User: The target is a secreted protein from Xanthomonas, and the binder is a 93-residue minibinder.

Target sequence: MTDPKIIPITLTVAHVEFGGNTGRGAYFYSFSPDLLICGKGEQGVTLRYAFCKSVPHRFKIISLLNSDSTGQIGPAEIASDGSWVQVVNANKDRTLIFFSVVVKDTHTGTHFSCDPQVGNDPEISPTEFGRH

Starting binder: HLRNLEEIREEMYRYLERTGVLRELRRLARRARDAGSIRKAYRIAKRFKRKFRRYFREFVREYGLEEFLRDLYDVYEAAISLYLYYLLEKELQ

Here is the predicted structure of the unmutated complex.
Amino acid sequence: MTDPKIIPITLTVAHVEFGGNTGRGAYFYSFSPDLLICGKGEQGVTLRYAFCKSVPHRFKIISLLNSDSTGQIGPAEIASDGSWVQVVNANKDRTLIFFSVVVKDTHTGTHFSCDPQVGNDPEISPTEFGRH
Amino acid sequence: HLRNLEEIREEMYRYLERTGVLRELRRLARRARDAGSIRKAYRIAKRFKRKFRRYFREFVREYGLEEFLRDLYDVYEAAISLYLYYLLEKELQ
């Protein structure tokens, strides 16, 4: 029984020759979704950022940084295989929080930043922001 | 002689003060905080990050930090931008 709610966010990363948006152009990342809005009824929900299945195992999530100044984001928990990171989000006050999911490419030694955002708005209904 | 995240972060802050960019970043942070919706705040915050990234690149060049940062450039950029946003948000009452 999975009483704690988990909102999954899919992270895709790749090493690229051109067109990268991180790693000084050598890497590409994408989140689904890029901006997560937590609304009414979504207090204390676990946000889990996980690699999609196609991401090679050479990539490891090694940390999650955040800009939270209001005590809404709990400690990061990282999977032992580096394939996901999660935090509990209190969503007590309206605010925008930057995150950085730091990924290491174990083949090159490069660390790169994948930057999603979380918007907390505890009074906005889920139908207003289109997420279920 | 800058050799750790805290020292580089402090010197970046002074660089932004000296160049006048800190005032502009503070204004963006205030506008994001005061925005009437999260999506509007998100758009303003993206401008903050884009401007910060431009000046971080210039700062790294001016202070000769490219060799020191090497494989961690993005991590320092991200950590300092998140700390600066945090700090500027706390300064605003």

What is the site like?

Reply: It consists mostly of strands and neighbouring loops, mixing hydrophobic and polar side chains. All structures here, and all verdicts on how a replacement affects binding, come from computation rather than measurement. Each variant is compared with its parent, the best binder so far.

User: What happens with tyrosine 86 to phenylalanine and glutamate 89 to lysine in the binder?

Reply: Tyr86 rests against the target's Asp68 and Ser69, and Glu89 hydrogen-bonds to that serine. The predicted loss is large. Phe86 keeps only Ser69, while Lys89 merely grazes the loop. Losing polar contacts there may be the cause.

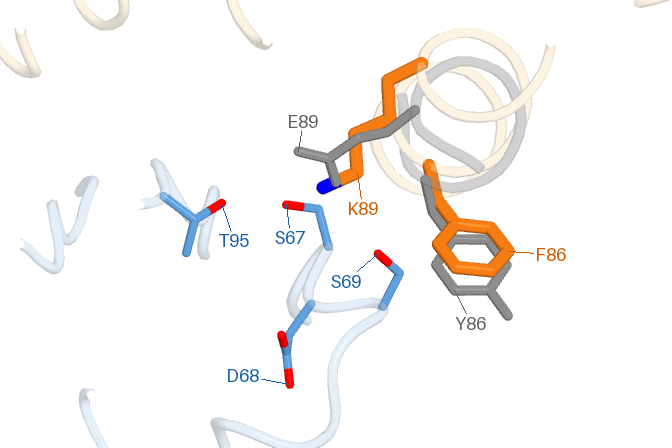
Tyrosine 86 to phenylalanine and glutamate 89 to lysine, with old side chains gray, new ones orange, and target residues including Asp68 and Ser69 blue. These views use one predicted model apiece and draw its polar contacts as dashes; the text goes by what most predictions agree on, which may be fewer bonds.

User: And leucine 72 to lysine with glutamate 89 to lysine?

Reply: Leu72 touches target His111, and Glu89 bonds to target Ser69. The modelled interface deteriorates sharply. Lys72 still reaches His111, but the Ser69 bond disappears again, making it a plausible cause despite new contacts elsewhere.

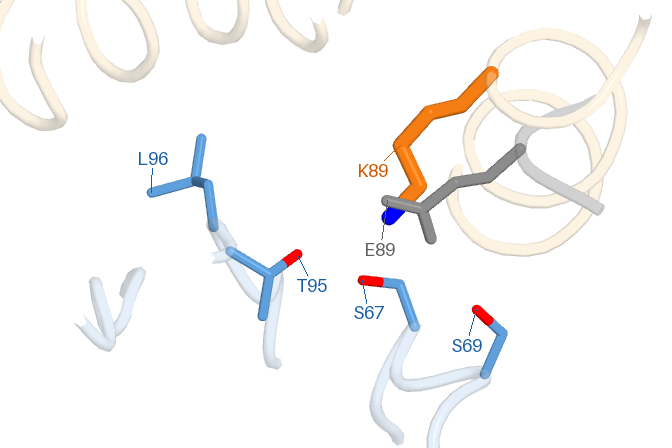
Glutamate 89 to lysine, beside target Ser69, Thr95 and Leu96.

User: What about alanine 78 to leucine, tyrosine 86 to phenylalanine and lysine 90 to leucine?

Reply: Ala78 brushes target Ser100 and Ser113, while Tyr86 and Lys90 both meet target Ser69. The predicted effect is strongly negative. Leu78 presses against Ser100, Ser113 and Asp115 of the target, Phe86 keeps its contacts, and Leu90 disengages. Binder Asp71 loses its backbone bond to target His111, so the added bulk may displace the binder.

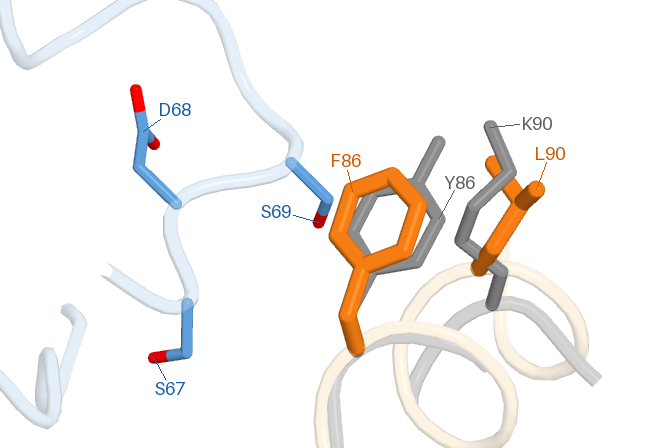
Tyrosine 86 to phenylalanine and lysine 90 to leucine, near target Ser67, Asp68 and Ser69.

User: How do glycine 36 to glutamate and leucine 82 to tyrosine fare?

Reply: Gly36 bonds through its backbone to target Arg94, and Leu82 sits among target Leu65, Asn66, Ser67 and Phe98. This pair is predicted to weaken binding greatly. Tyr82 adds a bond to the backbone of target Phe99, but Glu36 loses the Arg94 bond. The loop may need glycine's flexibility, or tyrosine may be too large.

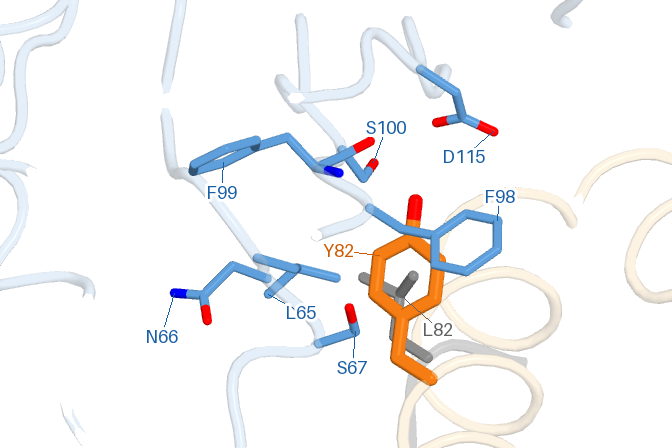
Leucine 82 to tyrosine, among target Leu65, Phe98, Phe99 and Ser100.

User: What of lysine 46 to aspartate, aspartate 71 to asparagine and leucine 82 to asparagine?

Reply: Lys46 has no stable partner, and Leu82 sits as before. Asp71 touches target Gly109 and Thr110 and pairs backbones with His111. The result is a predicted gain, and this variant becomes the parent. Asn71 adds a hydrogen bond to target Thr110, Asn82 adds one to target Ser100, and Asp46 skims target Gln117. Short amides, which both donate and accept hydrogen bonds, probably suit these hydroxyls, though no replacement can be credited alone.

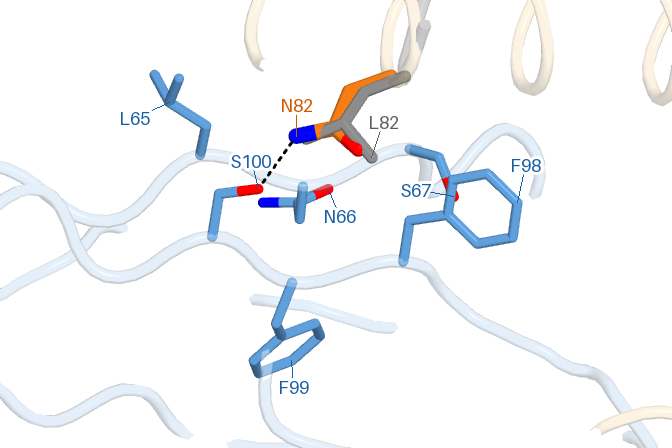
Leucine 82 to asparagine, among target Asn66, Ser67 and Ser100.

User: And isoleucine 8 to valine with alanine 45 to glycine?

Reply: Ile8 makes no lasting target contact, while Ala45 lies against target Leu96 and Phe98. The modelled interface improves, and both replacements carry forward. Val8 remains uninvolved, Gly45 hardly reaches those residues, and binder Ile38 gains target Asp121. Removing a methyl group might let the helix settle differently, but the contacts give no clear explanation.

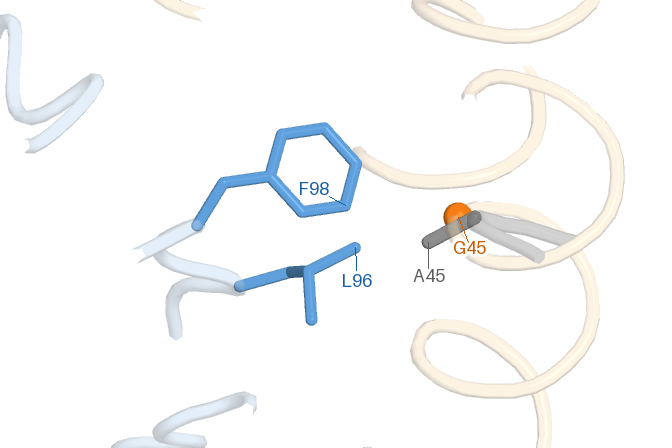
Alanine 45 to glycine, opposite target Leu96 and Phe98.

User: What do isoleucine 38 to tyrosine and tyrosine 85 to leucine do?

Reply: Ile38 contacts target Ile37, Gly119 and Asp121, and Tyr85 contacts target Ser67 and Phe98. A large predicted loss follows. Both positions keep those partners, and Tyr38 even bonds to the backbone of target Asn120. However, binder Phe48 leaves Phe98, and binder Asn71 loses its Thr110 bond, suggesting that the new shapes disturb the wider fit.

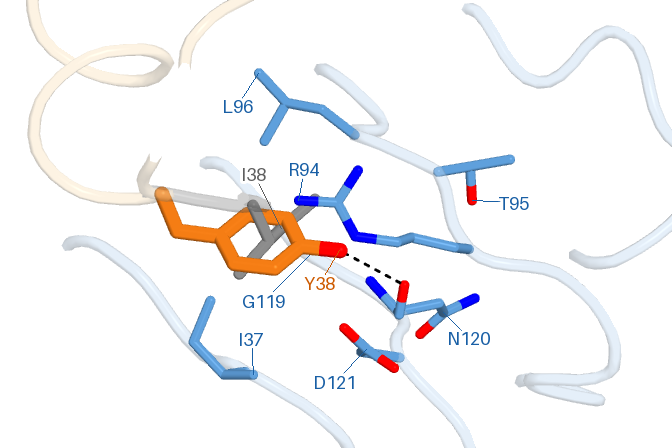
Isoleucine 38 to tyrosine, near target Ile37, Gly119, Asn120 and Asp121.

User: How about alanine 32 to proline and asparagine 82 to glutamine?

Reply: Ala32 grazes target Leu96, and Asn82 bonds to target Ser100. Predicted binding is far weaker. The binder cannot be placed reliably, so its new contacts are unknown. Proline may disrupt its helix, or glutamine, like tyrosine, may be too long at 82.

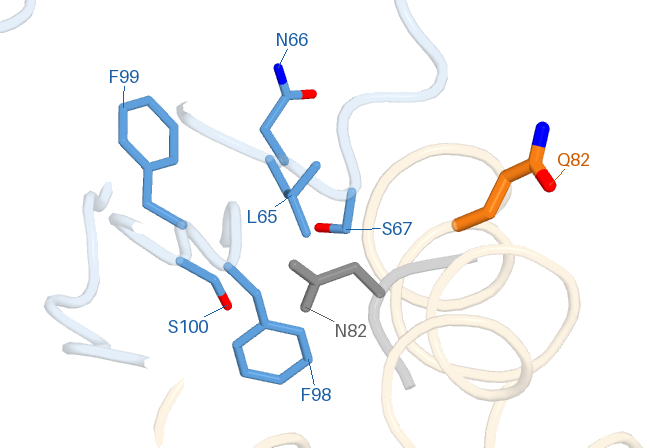
Asparagine 82 to glutamine, overlaid on the parent's pose near target Asn66 and Ser100.

User: And alanine 41 to serine with asparagine 71 to arginine?

Reply: Ala41 lightly touches target Leu96, while Asn71 bonds to target Thr110 and His111. The predicted effect is heavily negative, with no trustworthy binding arrangement. Arginine may overshoot Thr110, and a hydroxyl may be unwelcome beside leucine.

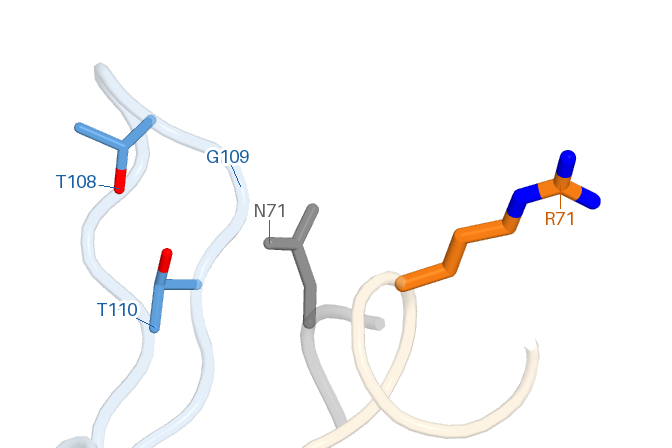
Asparagine 71 to arginine, overlaid on the parent's pose near target Gly109 and Thr110.

User: What about alanine 35 to methionine, lysine 49 to leucine and asparagine 71 to serine?

Reply: Ala35 brushes target Arg94, Lys49 leans on target Phe98, and Asn71 holds those same bonds. This is a large predicted loss, and the binder's position is uncertain. Serine could be too short to substitute for asparagine, although either accompanying replacement could be responsible.

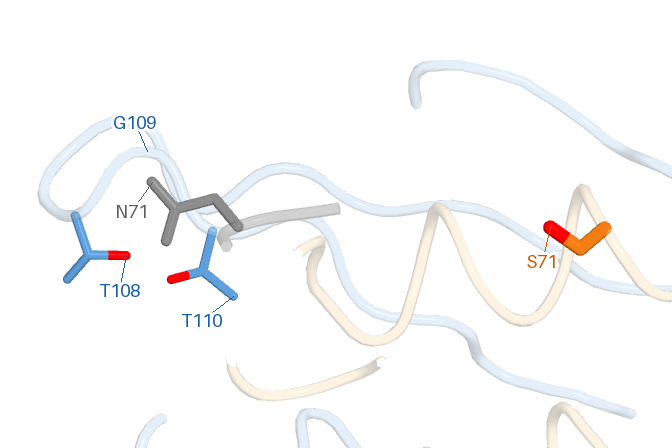
Asparagine 71 to serine, overlaid on the parent's pose near target Gly109 and Thr110.

User: What comes of arginine 39 to glutamate, alanine 41 to leucine and aspartate 46 to glutamine?

Reply: Arg39 rests on target Ile37, while Ala41 and Asp46 skim target Leu96 and Gln117, respectively. The modelled interface deteriorates badly. Leu41 meets Leu96 more fully and Gln46 changes little, but Glu39 disengages, and binder Ile38 loses target Gly119 and Asp121. Closer packing at one spot may cost the neighbouring contacts.

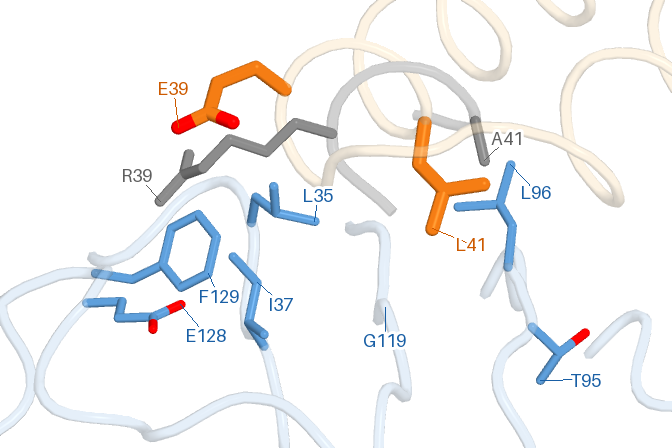
Arginine 39 to glutamate and alanine 41 to leucine, near target Ile37, Leu96 and Gly119.

User: And asparagine 71 to glycine with tyrosine 86 to leucine?

Reply: Asn71 engages target Gly109 through His111, and Tyr86 covers target Ser67 through Ser69. The pair is predicted to weaken binding substantially. Gly71 retains only the His111 backbone bond, and Leu86 loses target Asp68. Backbone pairing may need side-chain support, though the smaller residue at 86 could also matter.

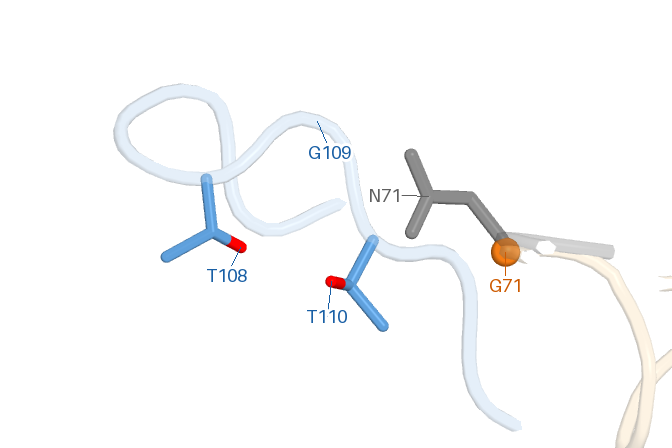
Asparagine 71 to glycine, beside target Thr108, Gly109 and Thr110.

User: How do alanine 35 to glutamate, tyrosine 42 to tryptophan and glutamate 89 to lysine fare?

Reply: Ala35 grazes target Arg94, Tyr42 lies against target Leu35, Leu96 and Gln117, and Glu89 bonds to target Ser69. The predicted loss is severe, and no dependable complex emerges. Tryptophan may crowd its site. Lys89 again accompanies a loss, but has not appeared alone.

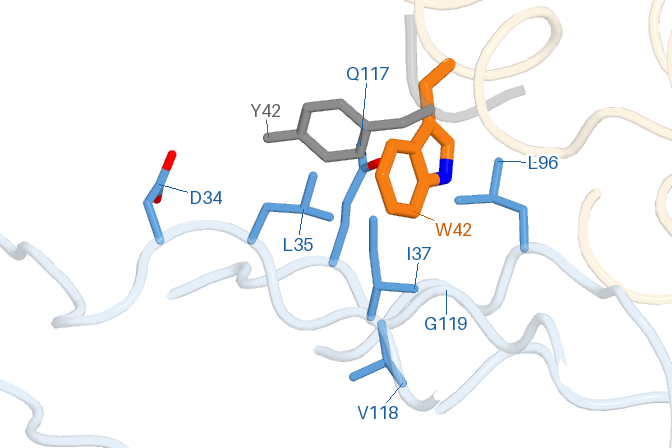
Tyrosine 42 to tryptophan, overlaid on the parent's pose near target Leu35, Leu96 and Gln117.

User: What about isoleucine 38 to leucine, aspartate 46 to phenylalanine and alanine 78 to threonine?

Reply: Ile38 meets target Ile37, Gly119 and Asp121. Asp46 just reaches target Gln117, as Ala78 does target Leu65, Ser100 and Ser113. The predicted effect is strongly negative. Leu38 adds target Arg94, Phe46 finds no partner, and Thr78 bonds to Ser100. Meanwhile, binder Asn71 and Asp74 lose their respective bonds to target Thr110 and Ser113. As with leucine, enlarging position 78 may unsettle this stretch.

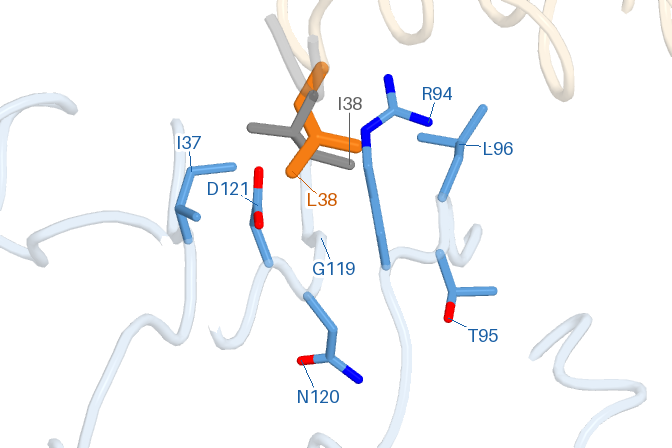
Isoleucine 38 to leucine, near target Ile37, Arg94, Gly119 and Asp121.

User: And arginine 3 to threonine with serine 81 to methionine?

Reply: Neither original residue touches the target consistently. The pair is predicted to strengthen binding and joins the parent. Thr3 stays uninvolved, and Met81 only brushes target Asp115. Elsewhere, binder Ala41 settles on target Leu96, binder Lys49 bonds to the Asp115 backbone, and binder Glu89 bonds to target Thr95. The benefit may be indirect, perhaps because methionine favors helices more than serine does, but the two replacements are not separated.

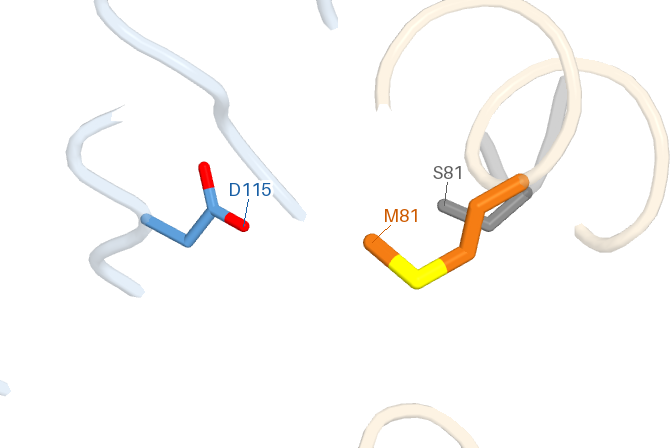
Serine 81 to methionine, beside target Asp115.

User: What do glycine 45 to asparagine, glutamate 66 to lysine and tyrosine 73 to threonine do?

Reply: Gly45 skims target Leu96, Phe98 and Gln117. Glu66 grazes target Arg24, on which Tyr73 rests. The modelled interface deteriorates greatly. Asn45 packs more closely and bonds to Gln117, but Lys66 loses Arg24 and Thr73 scarcely reaches it. Binder Asp74 also leaves target Ser113. Crowding at 45 or losing the ring against arginine could explain this.

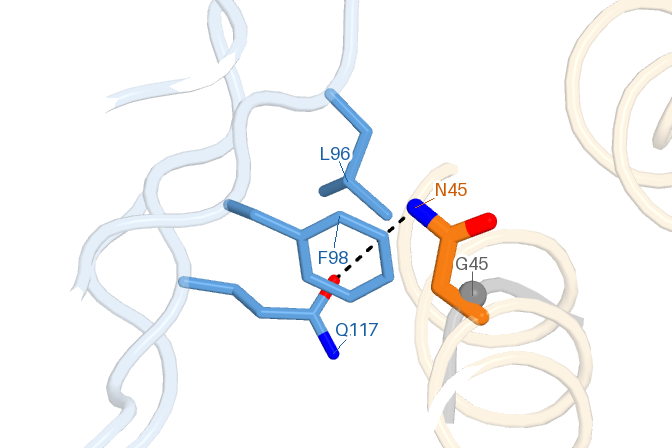
Glycine 45 to asparagine, opposite target Leu96, Phe98 and Gln117.

User: How about alanine 35 to valine, isoleucine 38 to valine and asparagine 71 to leucine?

Reply: Ala35 now bonds through its backbone to target Arg94, Ile38 touches target Ile37 and Gly119, and Asn71 bonds to target Thr110 and His111. The predicted loss is large, with no reliable placement. Leucine lacks the polar tip shared by aspartate and asparagine, which may matter, as may either valine.

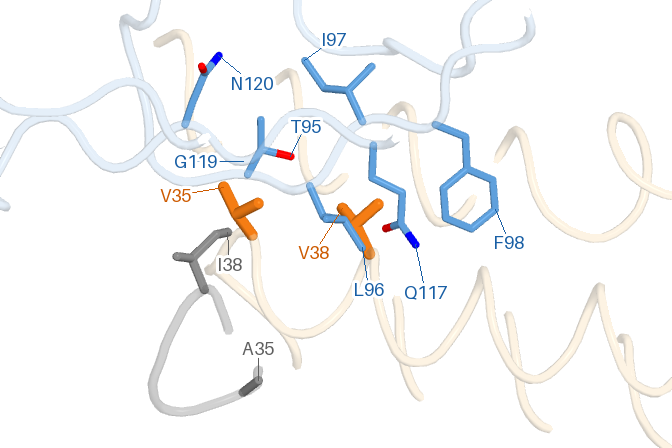
Isoleucine 38 to valine and alanine 35 to valine, overlaid on the parent's pose near target Thr95, Leu96 and Gly119.

User: Which design is best overall?

Reply: It is the parent carrying Thr3, Val8, Gly45, Asp46, Asn71, Met81 and Asn82. Its predicted binding is far better than that of the starting binder, and its interface is modelled with confidence.

Final binder: HLTNLEEVREEMYRYLERTGVLRELRRLARRARDAGSIRKAYRIGDRFKRKFRRYFREFVREYGLEEFLRNLYDVYEAAIMNYLYYLLEKELQ

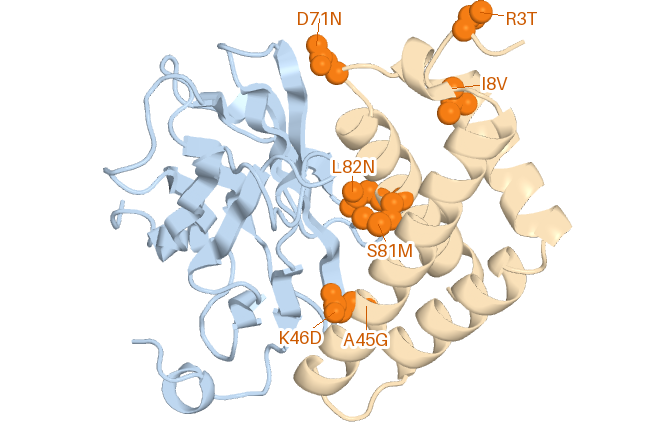
The whole final complex, with the target pale blue, the binder pale orange, and side chains that differ from the start as orange spheres.

User: What does this target want from a binder?

Reply: The predictions favor short polar side chains along the target's strands. Binder Asn71 bonds to target Thr110 while pairing backbones with His111, binder Asp74 bonds to target Thr22 and the backbones of Gly23 and Ser113, and binder Asn82 reaches target Ser100. Further hydrogen bonds link binder Glu89 to target Ser69 and Thr95, and the binder's backbone at 35 to 37 to target Arg94. Binder Arg53 forms a salt bridge with target Asp115.

For packing, they favor binder Ile38 against target Ile37, and aromatic binder residues on target side chains: Tyr42 on Leu35, Phe48 and Tyr85 on Phe98, and Tyr73 on Arg24. Binder positions 41, 45 and 78 appear to do best when small.

They disfavor lysine at 89, longer side chains at 82, and arginine, serine, glycine or leucine at 71. Because the replacements come in groups, each preference is an inference. Across these variants, a new local contact often accompanies a predicted loss when established contacts elsewhere give way.